Designing a minibinder against UPF0340 protein LL0489

The target is UPF0340 protein LL0489 from Lactococcus lactis subsp. lactis.

Target sequence: MDLEKLKKDTQVIIDDVIKQTEIKAGQVFVLGLSSSEVNGGLIGHASSSEIGQVIVSVIHKTLSDKGIYLAVQACEHLNRALLIEEELAEKKDWEIVSVIPQLHAGGSGQVAAYQLFKSPVEVEHIVANAGLDIGDTSIGMHVKHVQIPVRPILRELGGAHVTALKSRPKLIGGERARYK

Starting minibinder: SEAEEFIRELVDRARRRAPDLSEETARRLVTRLLNFQIEVFGYKSLEELIEKKRNNPRYIELFIESVDDMSQ

Backbone model:
Amino acid sequence: MDLEKLKKDTQVIIDDVIKQTEIKAGQVFVLGLSSSEVNGGLIGHASSSEIGQVIVSVIHKTLSDKGIYLAVQACEHLNRALLIEEELAEKKDWEIVSVIPQLHAGGSGQVAAYQLFKSPVEVEHIVANAGLDIGDTSIGMHVKHVQIPVRPILRELGGAHVTALKSRPKLIGGERARYK
Amino acid sequence: SEAEEFIRELVDRARRRAPDLSEETARRLVTRLLNFQIEVFGYKSLEELIEKKRNNPRYIELFIESVDDMSQ
Repeated sequence: MDLEKLKKDTQVIIDDVIKQTEIKAGQVFVLGLSSSEVNGGLIGHASSSEIGQVIVSVIHKTLSDKGIYLAVQACEHLNRALLIEEELAEKKDWEIVSVIPQLHAGGSGQVAAYQLFKSPVEVEHIVANAGLDIGDTSIGMHVKHVQIPVRPILRELGGAHVTALKSRPKLIGGERARYK
Repeated sequence: SEAEEFIRELVDRARRRAPDLSEETARRLVTRLLNFQIEVFGYKSLEELIEKKRNNPRYIELFIESVDDMSQ
């Protein structure tokens, strides 16, 4: 397993996605991660735990250095709940729910984030400003409408297909509305 | 030392969770994961990790789950 290559490629992807989405300090970025999809394209397989820890730590450090909040999506077994810092939940007044992620219920991304965050909590719903989906987990429901596809500079991470989303304001008004 | 006591506790817990795991293998995986987290999570040392995490039972539980995962 080449965890150094995984670390490098993750850094390239997150730097590119931040640039393309134009996400700003104080905003919320959602991550969806399937470690099994990532692992499927690696020579000499790594554990789900190692994959999750590398990917989440790189993304978290990069976002944290820019003052951006990270939300990590759980698997379907936890209704795709979002792991975030308690500070963010309080700031946004999002309802905290009682669940603790495990590898088999939450996924390796949430398990890594839970170990990394200062005060991790689960919430049912968020409004993110941008997001990254590693392994076709589907993150669109978490990104503020209108979601706009962003094509990362690397389209794969290990064996996982990689996509991203940004958000633009909705167009409102009637026949006479102007938008610039 | 505090570090040796912490590692012994983690090894014992890992073996209770995965009874087929030899003490030698469990110690190797625990040490590997500690060194990995020091590097990846950006701790200055094992001592800093211990100071911040040894009294966090949820961290310990997930650490042991991760050791079990690595043994698979």

Nothing here has been tested in the lab, so every structure and every effect on binding is a model's prediction.

What happens when the binder changes from D to Y at position 69? On the binder's fourth helix, D69 hydrogen-bonds to the backbone of target S48 and S49 and to the S49 side chain, and lies against L103.

Result: The variant scores below the starting design, which remains the working design. The model cannot place it on the target reliably, so its contacts are uncertain. A large, rigid ring may be hard to accommodate here.

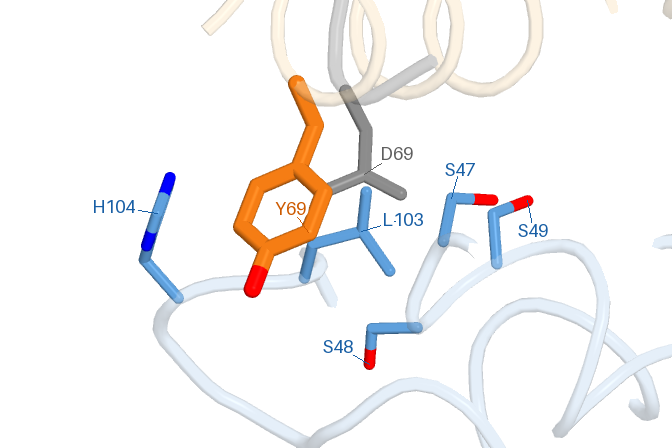
D to Y at binder position 69 near target S47, S48, S49, L103 and H104, with the old side chain gray, the new one orange and target residues blue. These views use one predicted model apiece and draw its polar contacts as dashes; the discussion ignores those that don't recur across predictions.

How about Y to I at position 59? On the same helix, Y59 rests against target Q115.

Result: This scores far above the working design and takes its place. I59 touches target Y114 as well as Q115. Elsewhere, binder V40 meets target Q53 and V54, while binder K53 loses its hydrogen bond to the Q115 backbone. A smaller, aliphatic side chain may let the two surfaces settle together more comfortably.

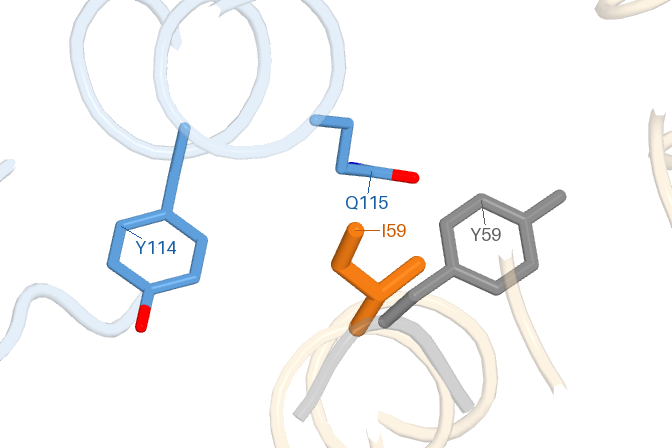
Y to I at binder position 59, with target Y114 and Q115.

What do F to Y at position 41 and L to F at position 62 do together? F41, on the second helix, contacts target Q53, Q115 and L116. L62, on the fourth, contacts target V111, Y114 and Q115.

Result: The pair scores far below the working design and is dropped. Y41 hydrogen-bonds to target Q53 and touches S57 but leaves Q115, while F62 extends to I100 and P101. Binder I59 loses target Y114, and D69 loses a hydrogen bond to S49. The larger side chains may shift the fit, though this round cannot separate their effects.

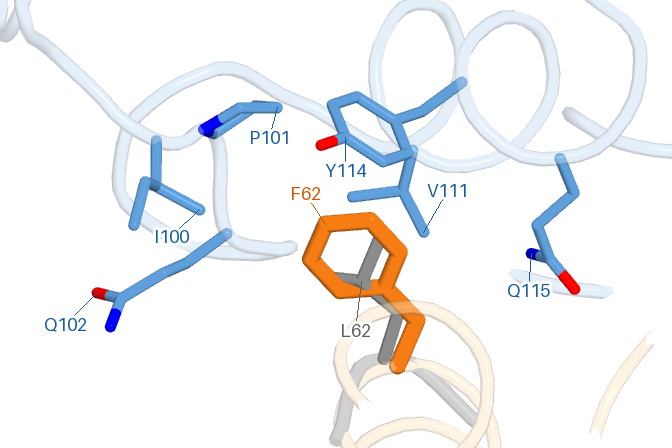
L to F at binder position 62, with target I100, P101, Q102, V111, Y114 and Q115.

Does it help to combine K to R at position 52 with L to Y at position 62? K52, on the third helix, hydrogen-bonds to the backbone of target F117, and L62 lies against V111, Y114 and Q115.

Result: The combination scores above the working design, and both replacements carry forward. R52 bonds to the backbone of target Q115 as well as F117. Y62 keeps the leucine's partners, touches P101 and hydrogen-bonds to its backbone, while binder I59 loses target Y114. Arginine's branched tip and tyrosine's hydroxyl both suit exposed backbone, so either could account for the gain.

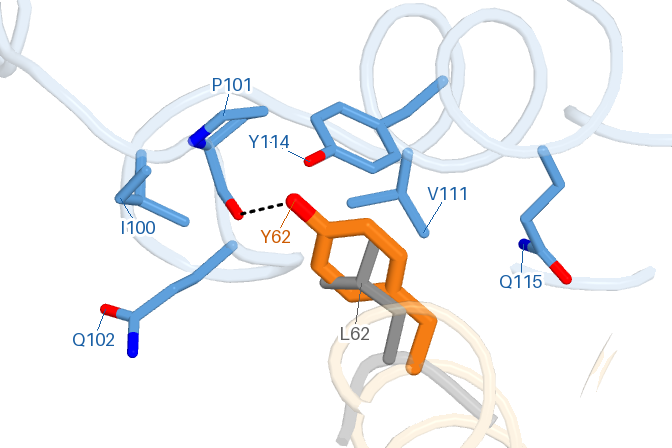
L to Y at binder position 62, with target I100, P101, Q102, V111, Y114 and Q115.

What follows from S to H at position 66? S66, on the fourth helix, hydrogen-bonds to target S49.

Result: Histidine scores far below serine, so S66 stays. H66 still bonds to S49 and presses against it, but binder E65 and D69 lose their hydrogen bonds to the backbone of target L103, S48 and S49. The ring probably holds this stretch of helix away from the target.

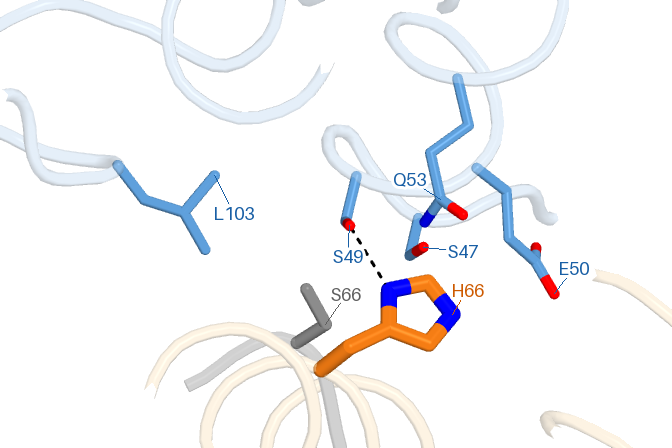
S to H at binder position 66, with target S47, S49, E50, Q53 and L103.

What about D to L at position 69? The aspartate is still hydrogen-bonded to target S48 and S49 and in contact with L103.

Result: The variant scores level with the working design and is not kept. L69 gives up those interactions and leans on target S47. Binder I59 regains target Y114, while E65 loses its bond to L103 and M70 leaves S47. The aspartate's hydrogen bonds appear replaceable, which suggests that tyrosine's problem was its size or shape.

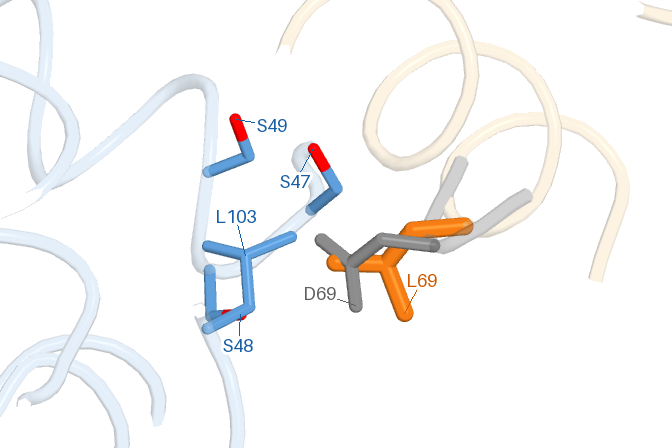
D to L at binder position 69, with target S47, S48, S49 and L103.

How does the design respond to N to Q at position 56 plus Y to I at position 62? N56, in a loop, only grazes target Y114. Y62 bonds to the target's P101 backbone and contacts P101, V111, Y114 and Q115.

Result: The pair scores about even with the working design, which stays. Q56 finds no lasting partner, and I62 loses P101 but keeps the rest. Binder I59 picks up target Y114, and M70 loses S47. The bond to P101 seems dispensable in this combination.

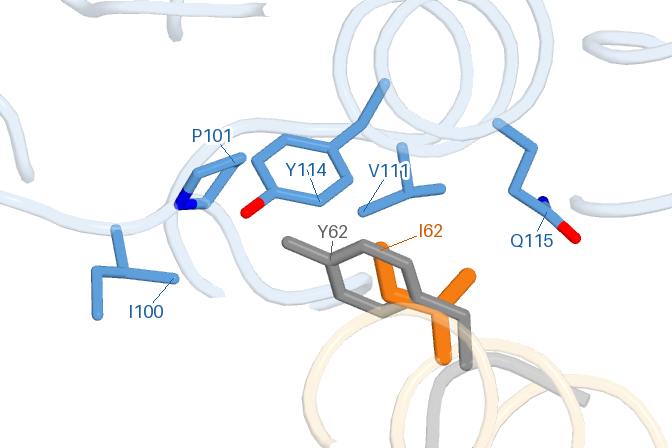
Y to I at binder position 62, with target I100, P101, V111, Y114 and Q115.

What does L to E at position 33 do? L33, on the second helix, just brushes target Q53.

Result: It scores below the working design and is set aside. E33 hydrogen-bonds to target Q53 but sits near the similarly charged E50. Binder Q37 loses its bonds to target Q53 and Q115, and M70 leaves S47, although V40 and S66 gain bonds to S57 and Q53. Charge repulsion may contribute, as may the loss of leucine's nonpolar bulk.

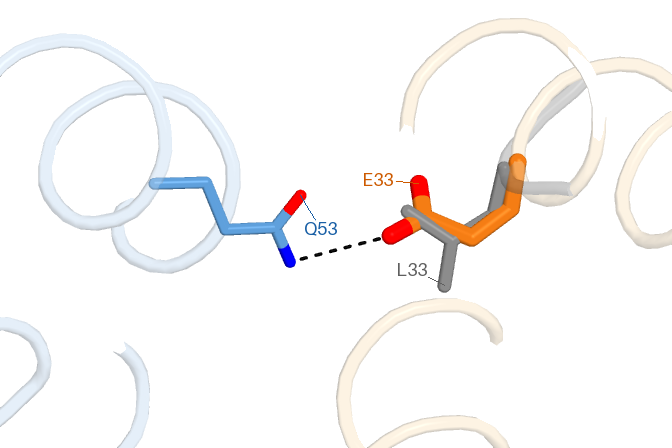
L to E at binder position 33, with target Q53.

What comes of F to V at position 41 together with Y to L at position 62? F41 lies against target Q53, Q115 and L116, while Y62 spans P101, V111, Y114 and Q115.

Result: This variant scores far below the working design and is discarded. Both positions lose target Q115, and L62 also loses P101. Binder Y43 gains a bond to the Q115 backbone, but V40 leaves target Q53 and D69 loses its bonds to S49. Since earlier working designs carried L62, suspicion falls on the small valine, though it is not tested alone.

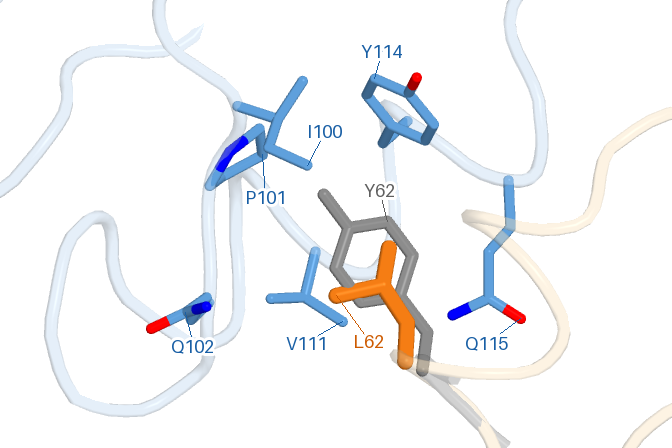
Y to L at binder position 62, with target I100, P101, Q102, V111, Y114 and Q115.

What is the effect of E to A at position 65? E65, on the fourth helix, touches target Q102 and L103 and hydrogen-bonds to the L103 backbone.

Result: Alanine scores on a par with glutamate, and E65 remains. A65 makes only glancing contact with L103, so the glutamate's interactions probably add little, perhaps because water can satisfy the same groups.

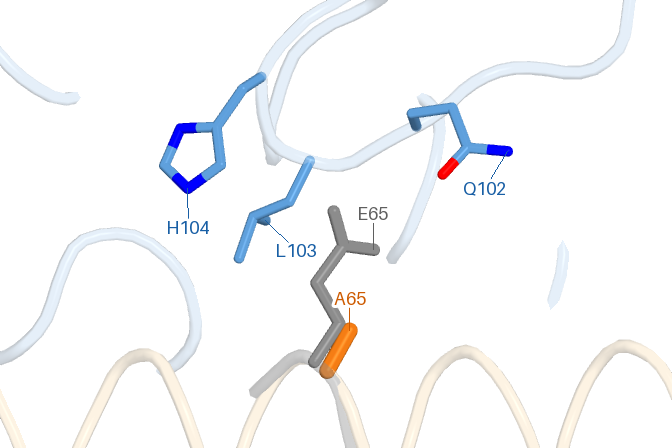
E to A at binder position 65, with target Q102, L103 and H104.

Does I to L at position 59 make a difference? In the working design, I59 rests against target Q115.

Result: The two score about the same, and I59 is retained. L59 touches Q115 too. This suggests that the position suits a medium-sized aliphatic side chain, wherever it branches.

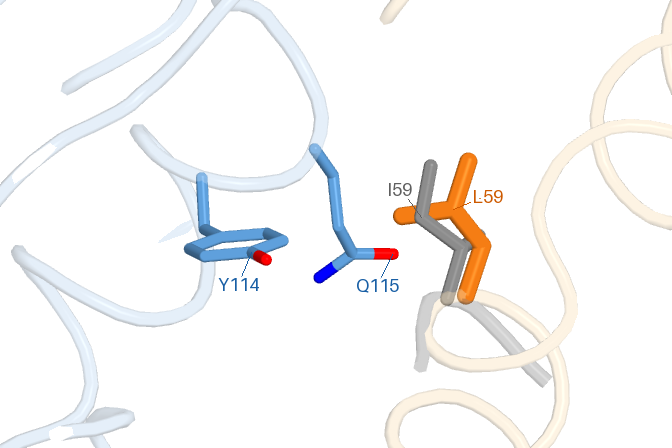
I to L at binder position 59, with target Y114 and Q115.

How does F to L at position 36 fare? From the second helix, F36 contacts target L3, E50, Q53 and V54.

Result: Leucine scores above phenylalanine and joins the working design. L36 touches only target E50. Binder E39 gains a salt bridge with target K7, and V40 shifts from Q53 and V54 to S57. Removing the ring may let the helix sit more favorably, despite the contacts it gives up.

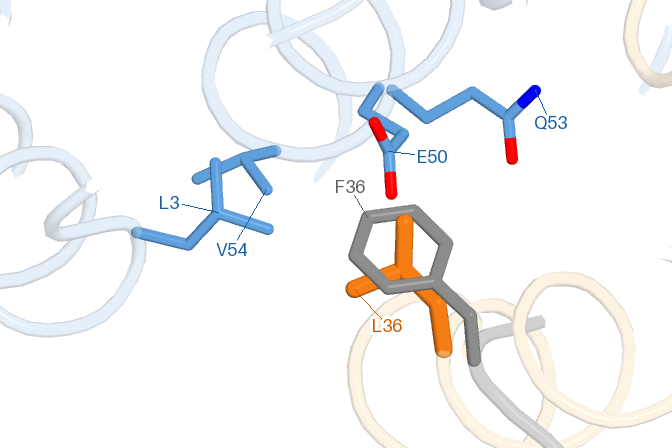
F to L at binder position 36, with target L3, E50, Q53 and V54.

What does F to Y at position 41 do by itself? F41 still lies against target Q53, Q115 and L116.

Result: The variant scores below the working design, so F41 stays. Y41 keeps those partners, touches S57 and hydrogen-bonds to Q53, while binder D69 adds contact with target S49. The contacts do not explain the drop, though partly burying a hydroxyl may be costly. This replacement plausibly contributed to the earlier decline alongside F62.

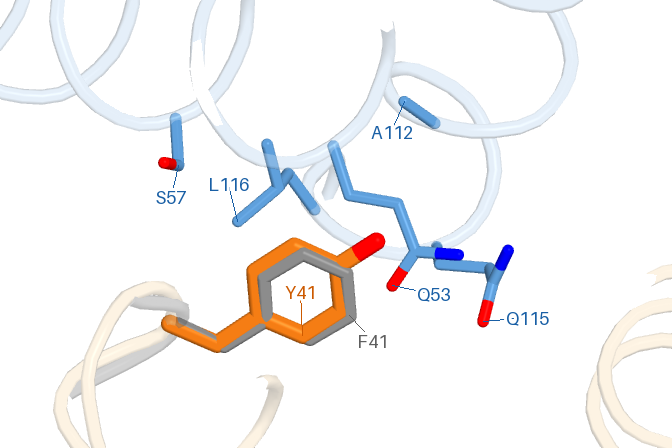
F to Y at binder position 41, with target Q53, S57, A112, Q115 and L116.

What changes with Q to H at position 37? Q37, on the second helix, hydrogen-bonds to both target Q53 and Q115.

Result: Histidine scores below glutamine and is not adopted. H37 bonds to and rests on Q53 but misses Q115. Binder R52 loses its bond to target F117, while S66 gains one to Q53. A flexible amide, able to donate and accept hydrogen bonds, probably links the two target glutamines better than a ring does.

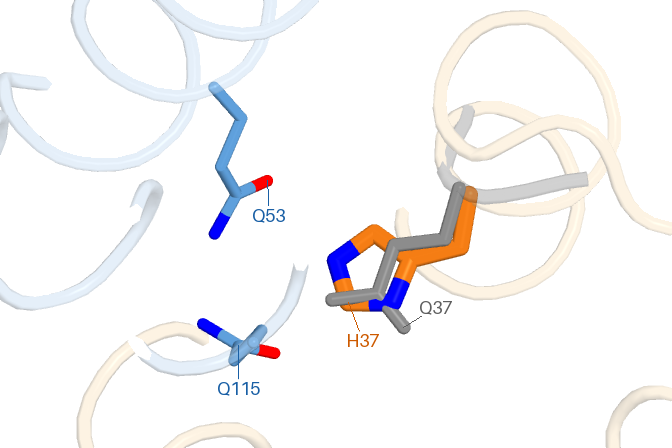
Q to H at binder position 37, with target Q53 and Q115.

How about E to Y at position 39? E39, on the second helix, forms a salt bridge with target K7 but also sits near the negatively charged E4.

Result: This scores roughly level with the working design, which keeps E39. Y39 hydrogen-bonds to E4 and lies along K7. Losing an attraction and a repulsion together may leave the balance unchanged.

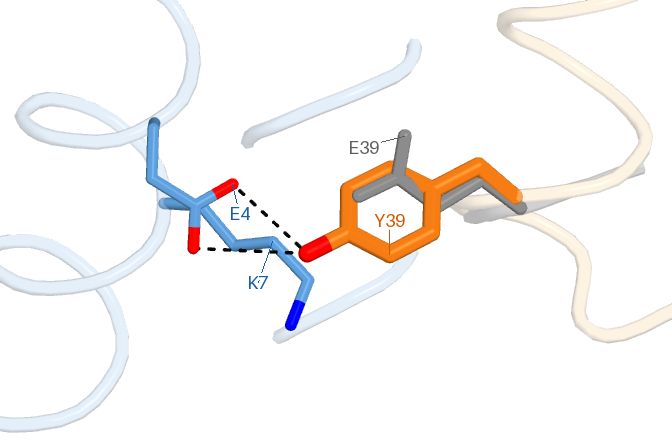
E to Y at binder position 39, with target E4 and K7.

What happens with L to T at position 33? The leucine has only faint contact with target Q53.

Result: Threonine scores below leucine, so L33 is kept. T33 makes no consistent contact with the target, and binder V40 regains target Q53, neither of which clearly explains the drop. With glutamate also faring poorly, leucine may be supporting the binder's own fold.

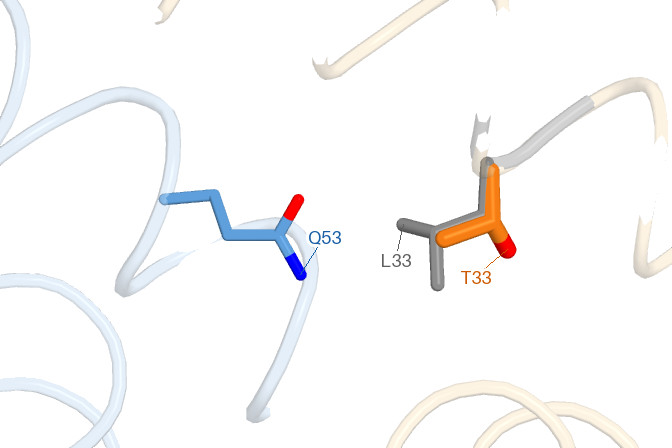
L to T at binder position 33, with target Q53.

What do Y to K at position 62 and E to R at position 65 do as a pair? Y62 contacts target P101, V111, Y114 and Q115 and bonds to the P101 backbone. E65 touches target L103 and bonds to its backbone.

Result: Together they score far below the working design, and neither is kept. K62 retains the hydrogen bond but no longer rests on P101, and R65 only skims target Q102 and A105. Binder S66 loses its bond to target S49, while Q37 adds contact with Q53. A charge beside nonpolar V111 may be unfavorable, but either replacement could be responsible.

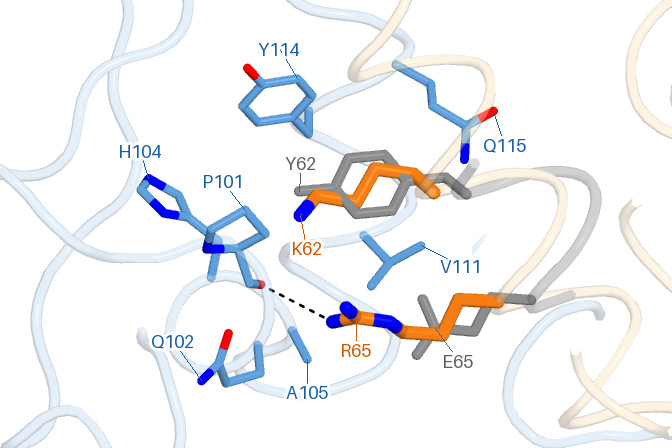
Y to K at binder position 62 and E to R at position 65, with target P101, Q102, H104, A105, V111, Y114 and Q115.

The best design overall carries F to L at position 36, K to R at position 52, Y to I at position 59 and L to Y at position 62. It scores far above the starting design, and its interface is predicted with confidence.

Final minibinder: SEAEEFIRELVDRARRRAPDLSEETARRLVTRLLNLQIEVFGYKSLEELIERKRNNPRIIEYFIESVDDMSQ

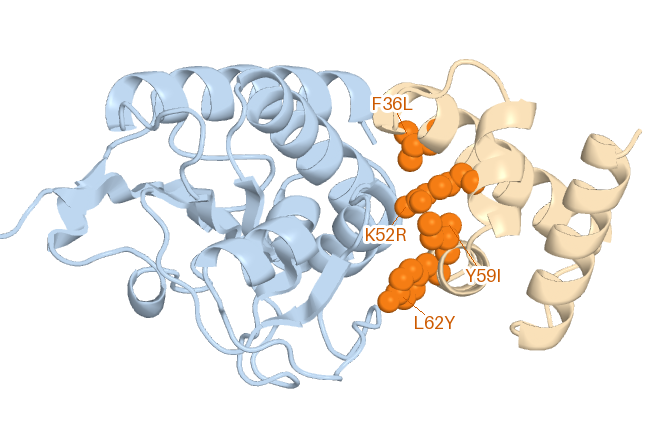
The final complex, with the target pale blue, the binder pale orange and side chains that differ from the start as orange spheres.

So what does this target want from a binder? The predictions favor nonpolar side chains of the right size around target V111, Y114, Q115 and L116: isoleucine or leucine at binder position 59, phenylalanine at 41, and tyrosine or perhaps isoleucine at 62, a position only ever changed alongside another. Near target E50 and Q53, they favor leucine at binder positions 33 and 36.

For polar contacts, they favor binder Q37 linking target Q53 and Q115, and a small serine at binder position 66 facing target S49. Binder R52 reaches the backbone of target Q115 and F117, though its benefit cannot be separated from that of Y62. The binder's R32 salt bridge to target E50 and its R58 contacts with I100 and Y114 appear in both the starting and final designs but are untested. Binder positions 39, 65 and 69 tolerate some change.

The predictions argue against tyrosine at binder positions 41, 59 and 69, histidine at 37 and 66, glutamate or threonine at 33, and the pairing of positive charges at 62 and 65. Throughout, they appear to reward a comfortable fit more than extra contacts.